Target, the Lachnospiraceae UPF0122 protein GCWU0000282_000305: MEKKADILDERLRISELFDYYGVLLKEGQSKLLEAYILEDLSLSEIAETEGISRQGVHDNLKRSIKQLEEFDNKLGLIKKSEEISQIADMIGKTISTCKDESLKENVLIDLVKLENIF

Starting design, a 69-residue minibinder: SPVSNRALRKVLAALKESERRWDMFDEWVETGDPRVEDEAARLINAADPGLTLPEIHGALEWHRRVARQ

Predicted structure:
């Protein structure tokens, strides 16, 4: 149970990094990570498809993830996005009791736009 | 990605927050029973009304695929 939660946390972390910074990777690195994250392929399956060793896939993914981590260490977009989401949730709660339905709807629409900037 | 990282994070947090929701997700992972998925989604929606049911289902399916690797 704790092991499953750790696996989910780690994969989500990699997915978030890739979503923000994947465009900064070389195309070959991006392709392997995309296969791993989005297509749910095992390292062995990726290796077979790409015609390289399983260890080669592992090493490529490890380097790519480290590069993504370095980008986030400098830019901090994941933390900023989380902070924006928390503030948007607070504003949404504040406006939830507003009796002016048109104003409430407009604010909620703008909060969604704000959360999608990143 | 059809499911946002925000939704993925919020759904995972909701699963980890409650033993009942976690156990139901665990059953969903093992069985694939859509009735179990539907009940888990309802519990998560009740805990976080800011998430829509399509978002919750997409996130549950994503986390299931990862958990089964």
């Amino acid at each position: 149970m704790e092991k499953k939660a750790d696996i989910l946390d780690e994969r989500l972390r990699i997915s978030e990094l890739f979503d923000y910074y994947g465009v900064l990777l070389k195309e070959g690195q991006s392709k392997l990570l995309e296969a791993y994250i989005l297509e749910d392929l095992s390292l062995s399956e990726i290796a077979e498809t790409e015609g390289i060793s399983r260890q080669g896939v592992h090493d490529n993914l490890k380097r790519s993830i480290k590069q993504l981590e370095e980008f986030d260490n400098k830019l901090g977009l994941i933390k900023k996005s989380e902070e924006i989401s928390q503030i948007a949730d607070m504003i949404g709660k504040t406006i939830s009791t507003c009796k002016d339905e048109s104003l409430k709807e407009n604010v909620l629409i703008d909060l969604v736009k704000l959360e999608n900037i990143f | 990605s059809p499911v946002s990282n925000r939704a993925l994070r919020k759904v995972l947090a909701a699963l980890k927050e409650s033993e009942r929701r976690w156990d139901m997700f665990d059953e969903w992972v093992e069985t694939g029973d859509p009735r179990v998925e539907d009940e888990a989604a309802r519990l998560i929606n009740a805990a976080d009304p800011g998430l829509t049911l399509p978002e919750i289902h997409g996130a549950l399916e994503w986390h299931r695929r990862v958990a089964r690797q």

The site is mostly helical. Along one stretch, the target presents hydrophobic Leu8 and Leu12 among the polar side chains of Lys4, Asp9, Arg11, Ser15, Glu16 and Asp19. Its loop residue Asp40 and a helical patch around Glu82 and Asp89 also face the binder, which engages through helices 1, 2 and 4 and its tail.

All structures and effects described here are computed predictions, not measurements. Each mutant is compared with the parent sequence, meaning the best design up to that point.

## Arginine at position 62

What does W62R do to binder helix 4, where Trp62 rests against the target's Arg11 and Ser15?

The substitution is predicted to be strongly deleterious, and the mutant cannot be placed on the target with confidence. Arginine probably fails to replace the broad ring surface, and its positive charge may repel Arg11.

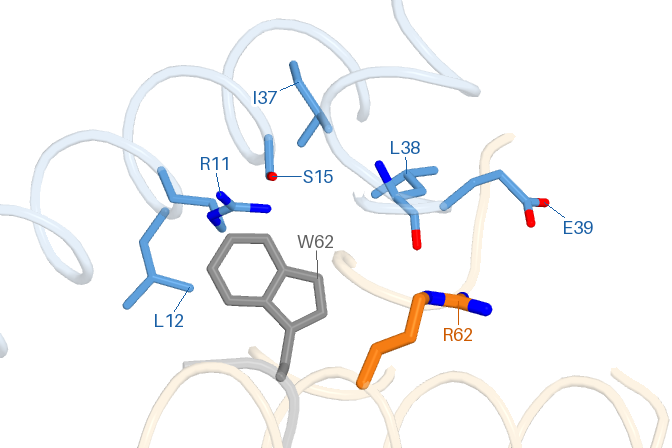
W62R near target Arg11, Leu12, Ser15 and Ile37 to Glu39, with the old side chain gray, the new one orange and target residues blue. Only one of the repeated predictions is pictured each time, with dashes for its possible hydrogen bonds; the text goes by what most predictions agree on, which may be fewer bonds.

## Isoleucine at position 36

Val36, in binder helix 3, makes no lasting contact with the target. How does V36I fare?

It is predicted to be neutral. Isoleucine also stays clear of the target, so its extra methyl group presumably has nothing to add to the interface.

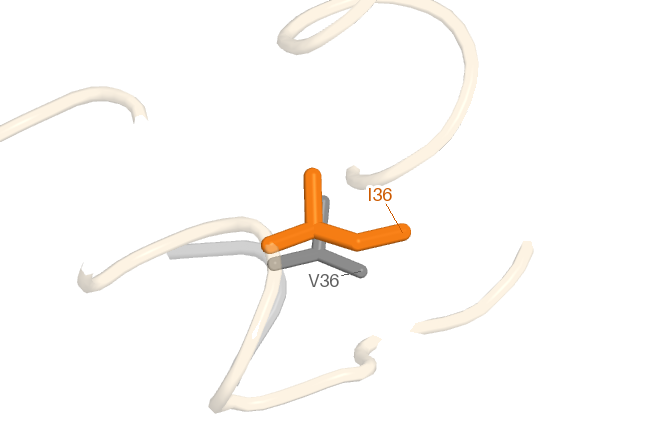
V36I, with no target residue near enough to be drawn.

## Asparagine at position 12

The binder's Leu12, in helix 1, lies against the target's Leu8 and Asp9. What follows from L12N?

Predicted affinity is lower. Asn12 hydrogen-bonds to Asp9 and touches the target's Leu12, but leaves Leu8. Elsewhere, binder Arg9 gains packing with Glu16, while binder Asn5 loses its hydrogen bond to Ser15. The new polar contact seems a poor trade for hydrophobic packing.

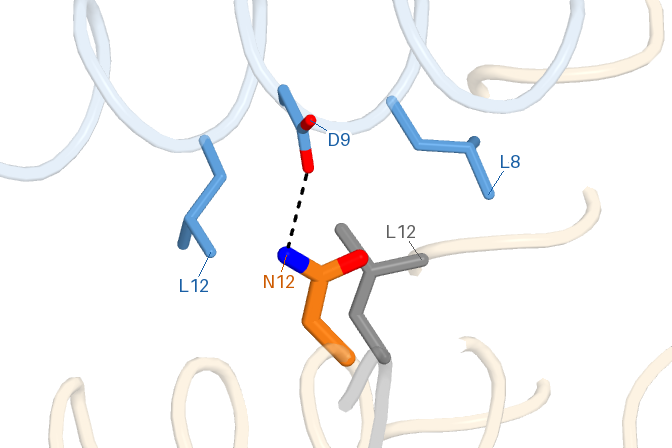
L12N beside target Leu8, Asp9 and Leu12.

## Asparagine at position 65

In binder helix 4, Arg65 leans on the target's Asp40 and forms a salt bridge with it. What is the effect of R65N?

The modelled interaction is essentially unchanged. The shorter, uncharged Asn65 only grazes Asp40, which suggests that the bridge contributes little. Water often competes well with charge pairs at an interface's edge.

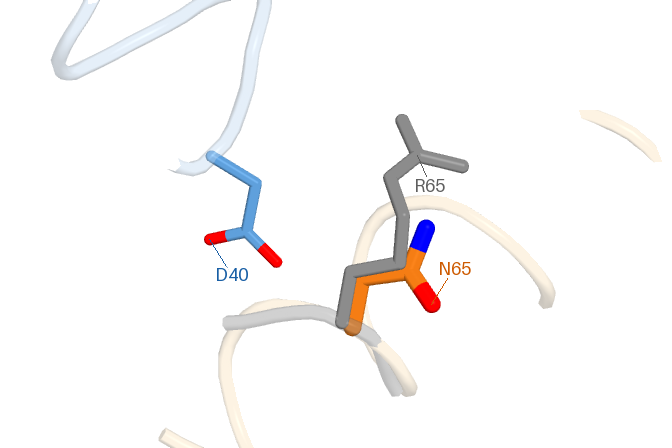
R65N beside target Asp40.

## Threonine at position 16

How does the design respond to K16T, given that Lys16 of binder helix 1 forms a salt bridge with the target's Asp9?

Predicted affinity stays about level. Thr16 loses the bridge and just brushes the target's Ala5, so this charge pair also appears dispensable on its own.

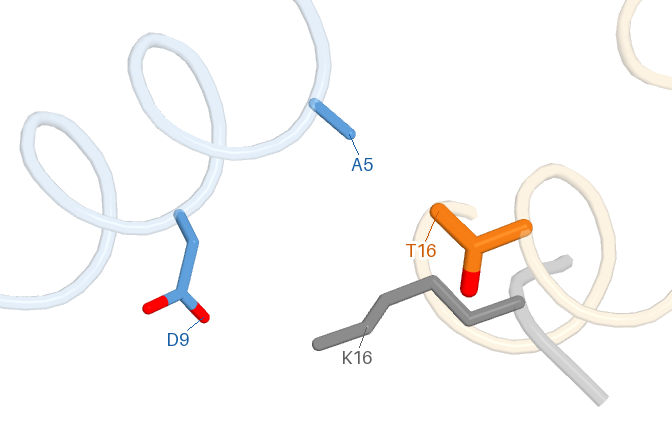
K16T near target Ala5 and Asp9.

## Tyrosine at position 12

What happens when L12Y puts an aromatic ring in place of the binder leucine that contacts the target's Leu8 and Asp9?

The substitution is computed to be unfavorable. Tyr12 keeps both contacts, reaches the target's Leu12, and hydrogen-bonds to Asp9 and the backbone of Ala5. However, binder Trp22 loses its packing against the target's Lys4 and Leu8, perhaps because the ring crowds it. With asparagine also falling short, this position seems to suit a moderately sized, wholly nonpolar side chain.

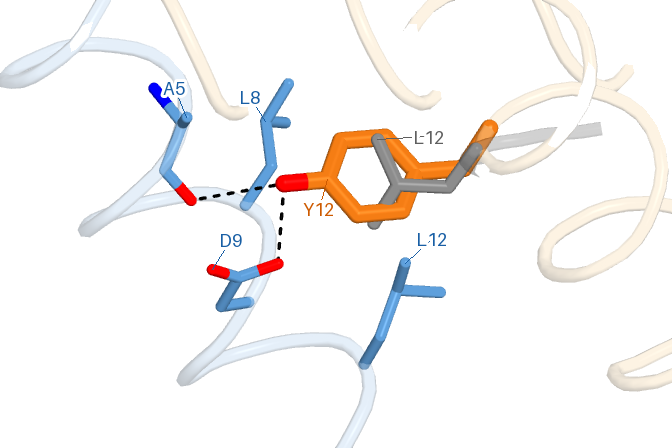
L12Y among target Ala5, Leu8, Asp9 and Leu12.

## Asparagine at position 23

Asp23, in binder helix 2, has no consistent partner on the target. What does removing its charge with D23N do?

The computed effect is negligible. Asn23 finds no regular partner either, so the charge here probably matters little to the interface.

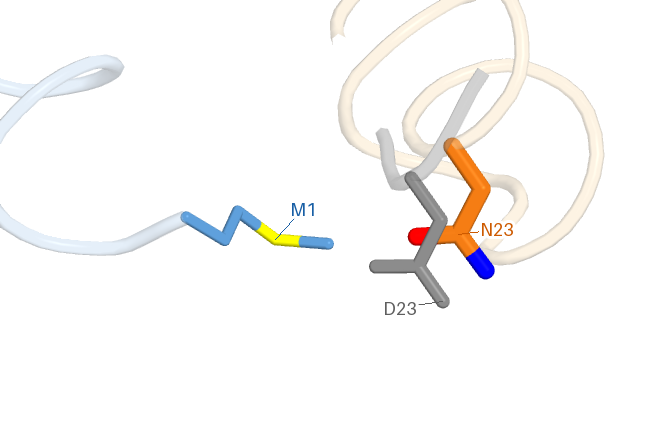
D23N near target Met1.

## Phenylalanine at position 5

Asn5, in binder helix 1, hydrogen-bonds to the target's Ser15 and Asp19 and rests on Glu16. How does N5F fare?

The modelled interaction gets much weaker, and no reliable binding arrangement emerges. Phenylalanine has no side-chain hydrogen-bonding group, so it would likely cover this polar patch without satisfying it.

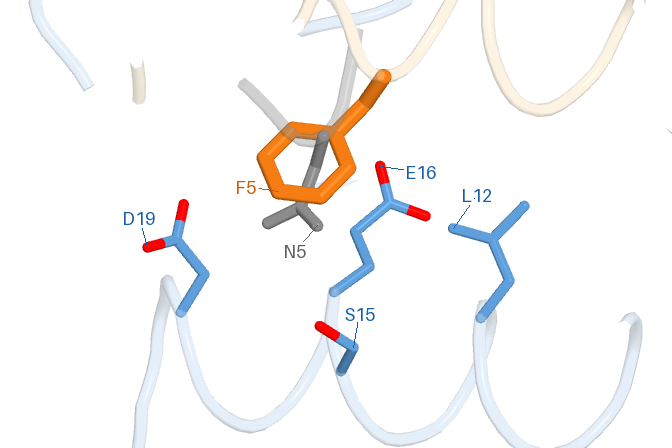
N5F near target Leu12, Ser15, Glu16 and Asp19.

## Leucine at position 25

What comes of F25L, which replaces a ring in binder helix 2 that sits against the target's Leu8?

It is computed to be highly unfavorable, leaving the binder's placement uncertain. Leucine is still hydrophobic, but it is smaller and branched. The ring's reach and flat shape may be needed to cover Leu8 or to support the binder's own helices.

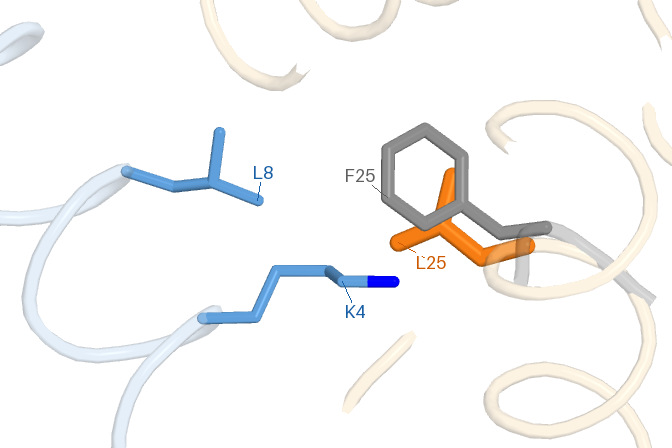
F25L, with the mutant overlaid on the parent's pose, near target Lys4 and Leu8.

## Tyrosine at position 66

Val66, in binder helix 4, contacts the target's Leu8 and Arg11. What does the bulkier V66Y bring?

It is predicted to be neutral. Tyr66 leaves Leu8, lies against Arg11 and Asp40, and hydrogen-bonds to the backbone of target Ile37. Binder Arg6 gains a salt bridge to Asp89, but binder Arg65 loses its bridge to Asp40, and the hydrogen bonds from binder Asn5 to Ser15 and binder Gln69 to Arg11 disappear. Gains and losses apparently cancel.

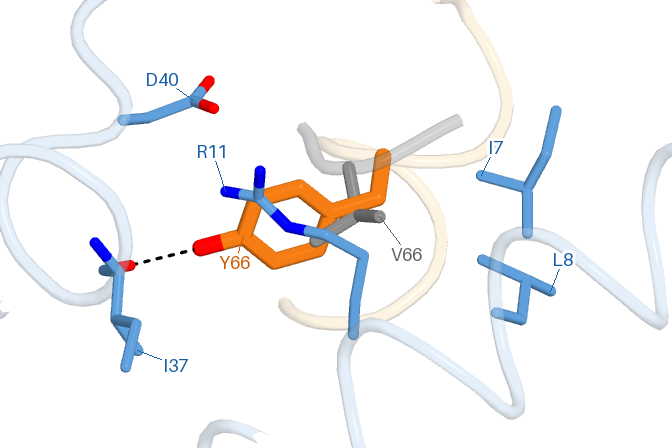
V66Y among target Ile7, Leu8, Arg11, Ile37 and Asp40.

## Lysine at position 8

The binder's Leu8, in helix 1, touches the target's Leu12. What happens when L8K introduces a charge here?

Predicted affinity is higher, and L8K joins the parent sequence. Lys8 still touches the target's Leu12 and gains no new partner, so the contacts do not explain the improvement. Possibly its hydrocarbon stem preserves the packing while its charged tip suits the solvent or the acidic surface nearby.

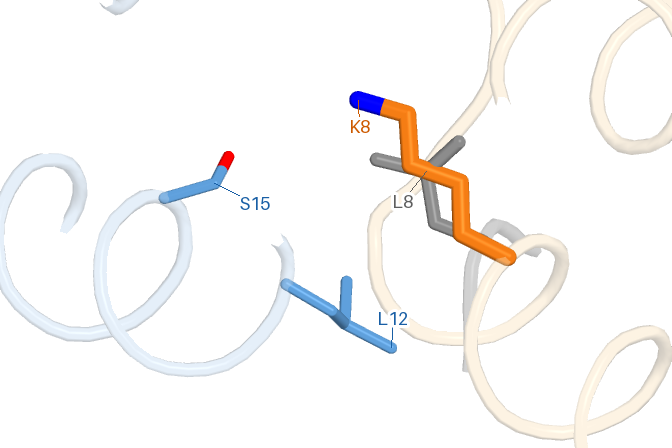
L8K beside target Leu12 and Ser15.

## Position 62 alongside Lys8

With Lys8 in place, binder Trp62 lies against the target's Arg11 and Leu12. How does W62R behave in this background?

Once more it is predicted to be severely deleterious, with no trustworthy model of the complex. The same result in two backgrounds supports the inference that this spot needs a large ring and tolerates a positive charge poorly.

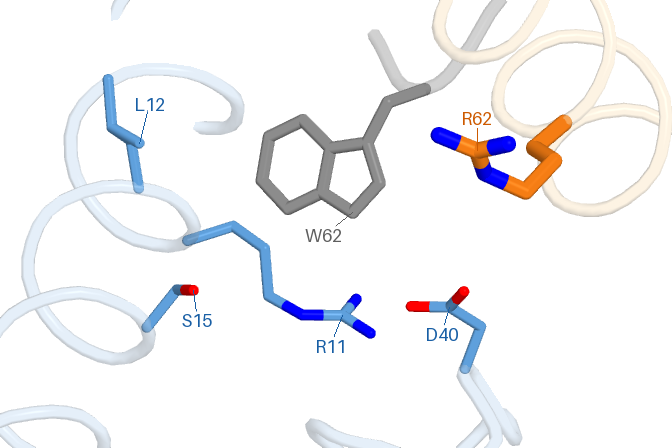
W62R, with the mutant overlaid on the parent's pose, near target Arg11, Leu12, Ser15 and Asp40.

## Histidine at position 5

In the parent sequence, binder Asn5 hydrogen-bonds to the target's Ser15 and Asp19 and touches Leu12 and Glu16. What does N5H change?

Predicted affinity is about the same. His5 lies across Ser15, Glu16 and Asp19 and keeps a hydrogen bond only to Asp19, while binder His63 loses contact with the target's Leu8. A ring seems acceptable here if, unlike phenylalanine, it can bond to Asp19.

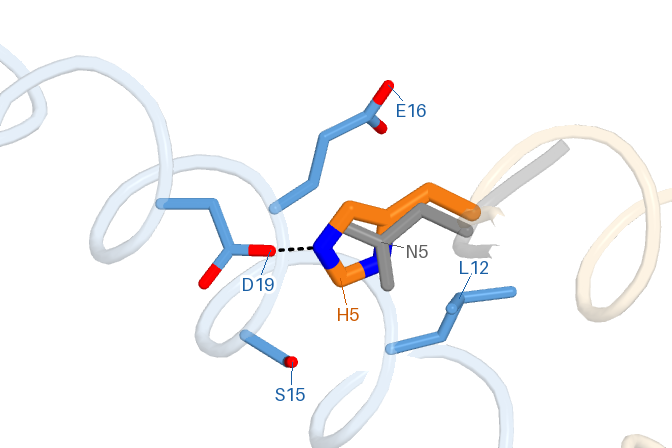
N5H near target Leu12, Ser15, Glu16 and Asp19.

## Arginine at position 63

His63, in binder helix 4, sits against the target's Leu8. What is the result of H63R?

The modelled interaction weakens sharply, and the mutant settles into no dependable position. A long, charged side chain is probably a poor match for this hydrophobic surface, especially with the target's Arg11 close by.

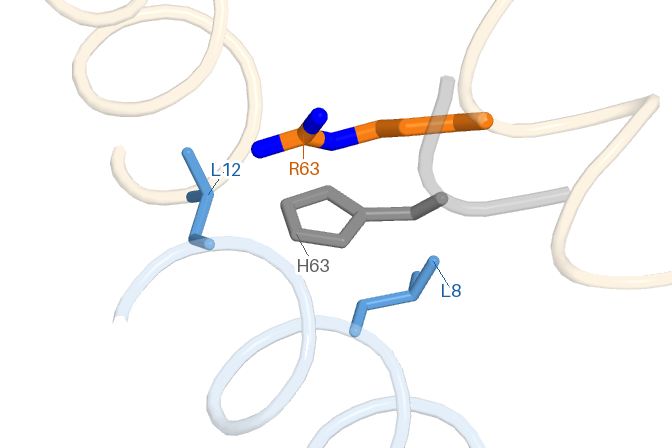
H63R near target Leu8 and Leu12.

## Tyrosine at position 5

How does N5Y compare with the binder's Asn5, which bonds to the target's Ser15 and Asp19 and contacts Leu12 and Glu16?

The substitution is predicted to be beneficial and is carried forward with L8K. Tyr5 packs against all four residues and hydrogen-bonds to Asp19 and the backbone of Ser15. Binder Gln69 gains hydrogen bonds to the backbones of target Tyr36 and Leu41. Binder Arg6 gains contact with Ser85 but loses its salt bridge to Glu115, and binder Ala67 leaves Lys4.

Tyrosine likely succeeds by combining broad packing with hydrogen bonding. Its hydroxyl is all that distinguishes it from phenylalanine, although that mutant was tested before L8K was adopted.

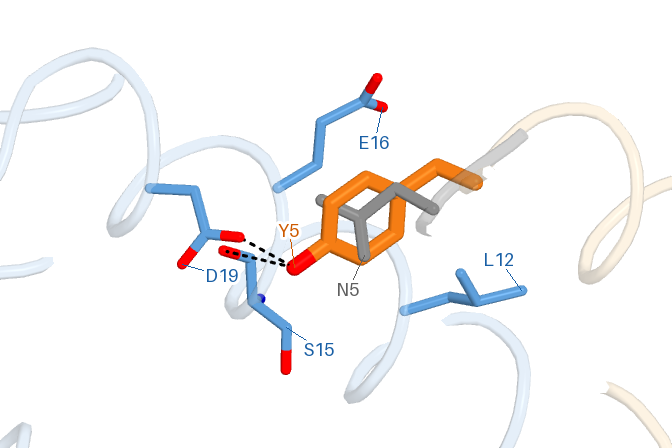
N5Y near target Leu12, Ser15, Glu16 and Asp19.

## Phenylalanine at position 63

In the parent carrying Lys8 and Tyr5, binder His63 rests on the target's Leu12. What does H63F do?

It is computed to be favorable and is kept. Phe63 contacts both of the target's leucines, Leu8 and Leu12, while binder Tyr5 gives up its contact with Leu12. A nonpolar ring plausibly suits this pair better than polar histidine or charged arginine.

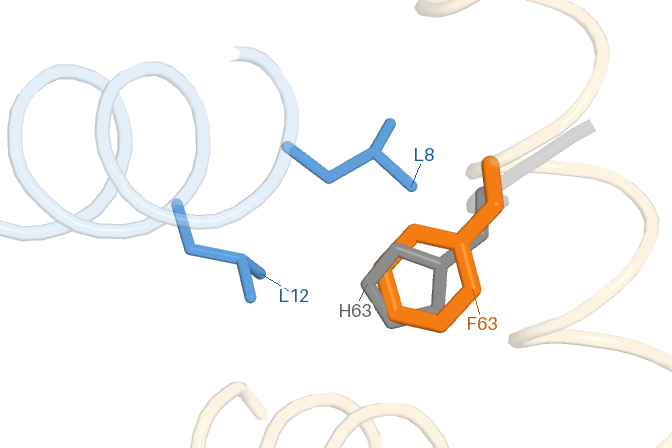
H63F beside target Leu8 and Leu12.

## What the target wants

The best design overall combines N5Y, L8K and H63F. It is predicted to be far better than the starting design, and its interface is modelled with confidence.

Final sequence: SPVSYRAKRKVLAALKESERRWDMFDEWVETGDPRVEDEAARLINAADPGLTLPEIHGALEWFRRVARQ

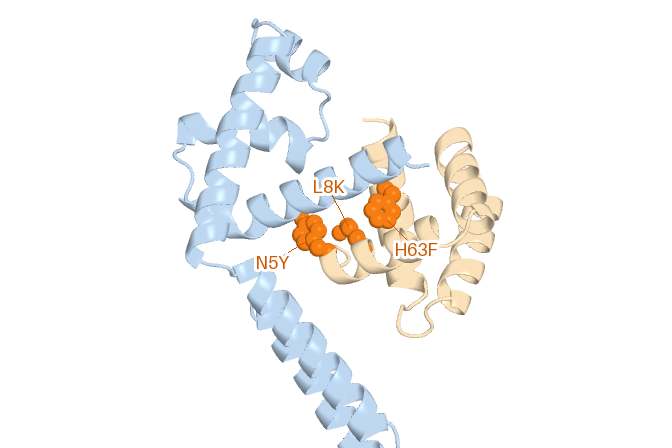
The whole final complex, with the target pale blue, the binder pale orange and side chains that differ from the start shown as orange spheres.

The predictions favor nonpolar cover for the target's Leu8 and Leu12, supplied by binder Leu12 and the rings of Phe25, Trp62 and Phe63. At binder position 5, they favor a side chain that can hydrogen-bond to the target's Asp19, with tyrosine the best of those tried. Lysine is preferred to leucine at binder position 8, for reasons that remain uncertain.

Binder Trp22, Asp26 and Gln69 also contact the target, but their importance is untested. The binder's salt bridges from positions 16 and 65 each appear optional, position 66 accepts valine or tyrosine, and positions 23 and 36 tolerate the conservative changes tried.

In the binder, the predictions argue against arginine at 62 or 63, leucine at 25, asparagine or tyrosine at 12, and phenylalanine at 5. They favor a close hydrophobic fit over the target's two leucines, with a hydrogen-bonding side chain on the polar patch beside them.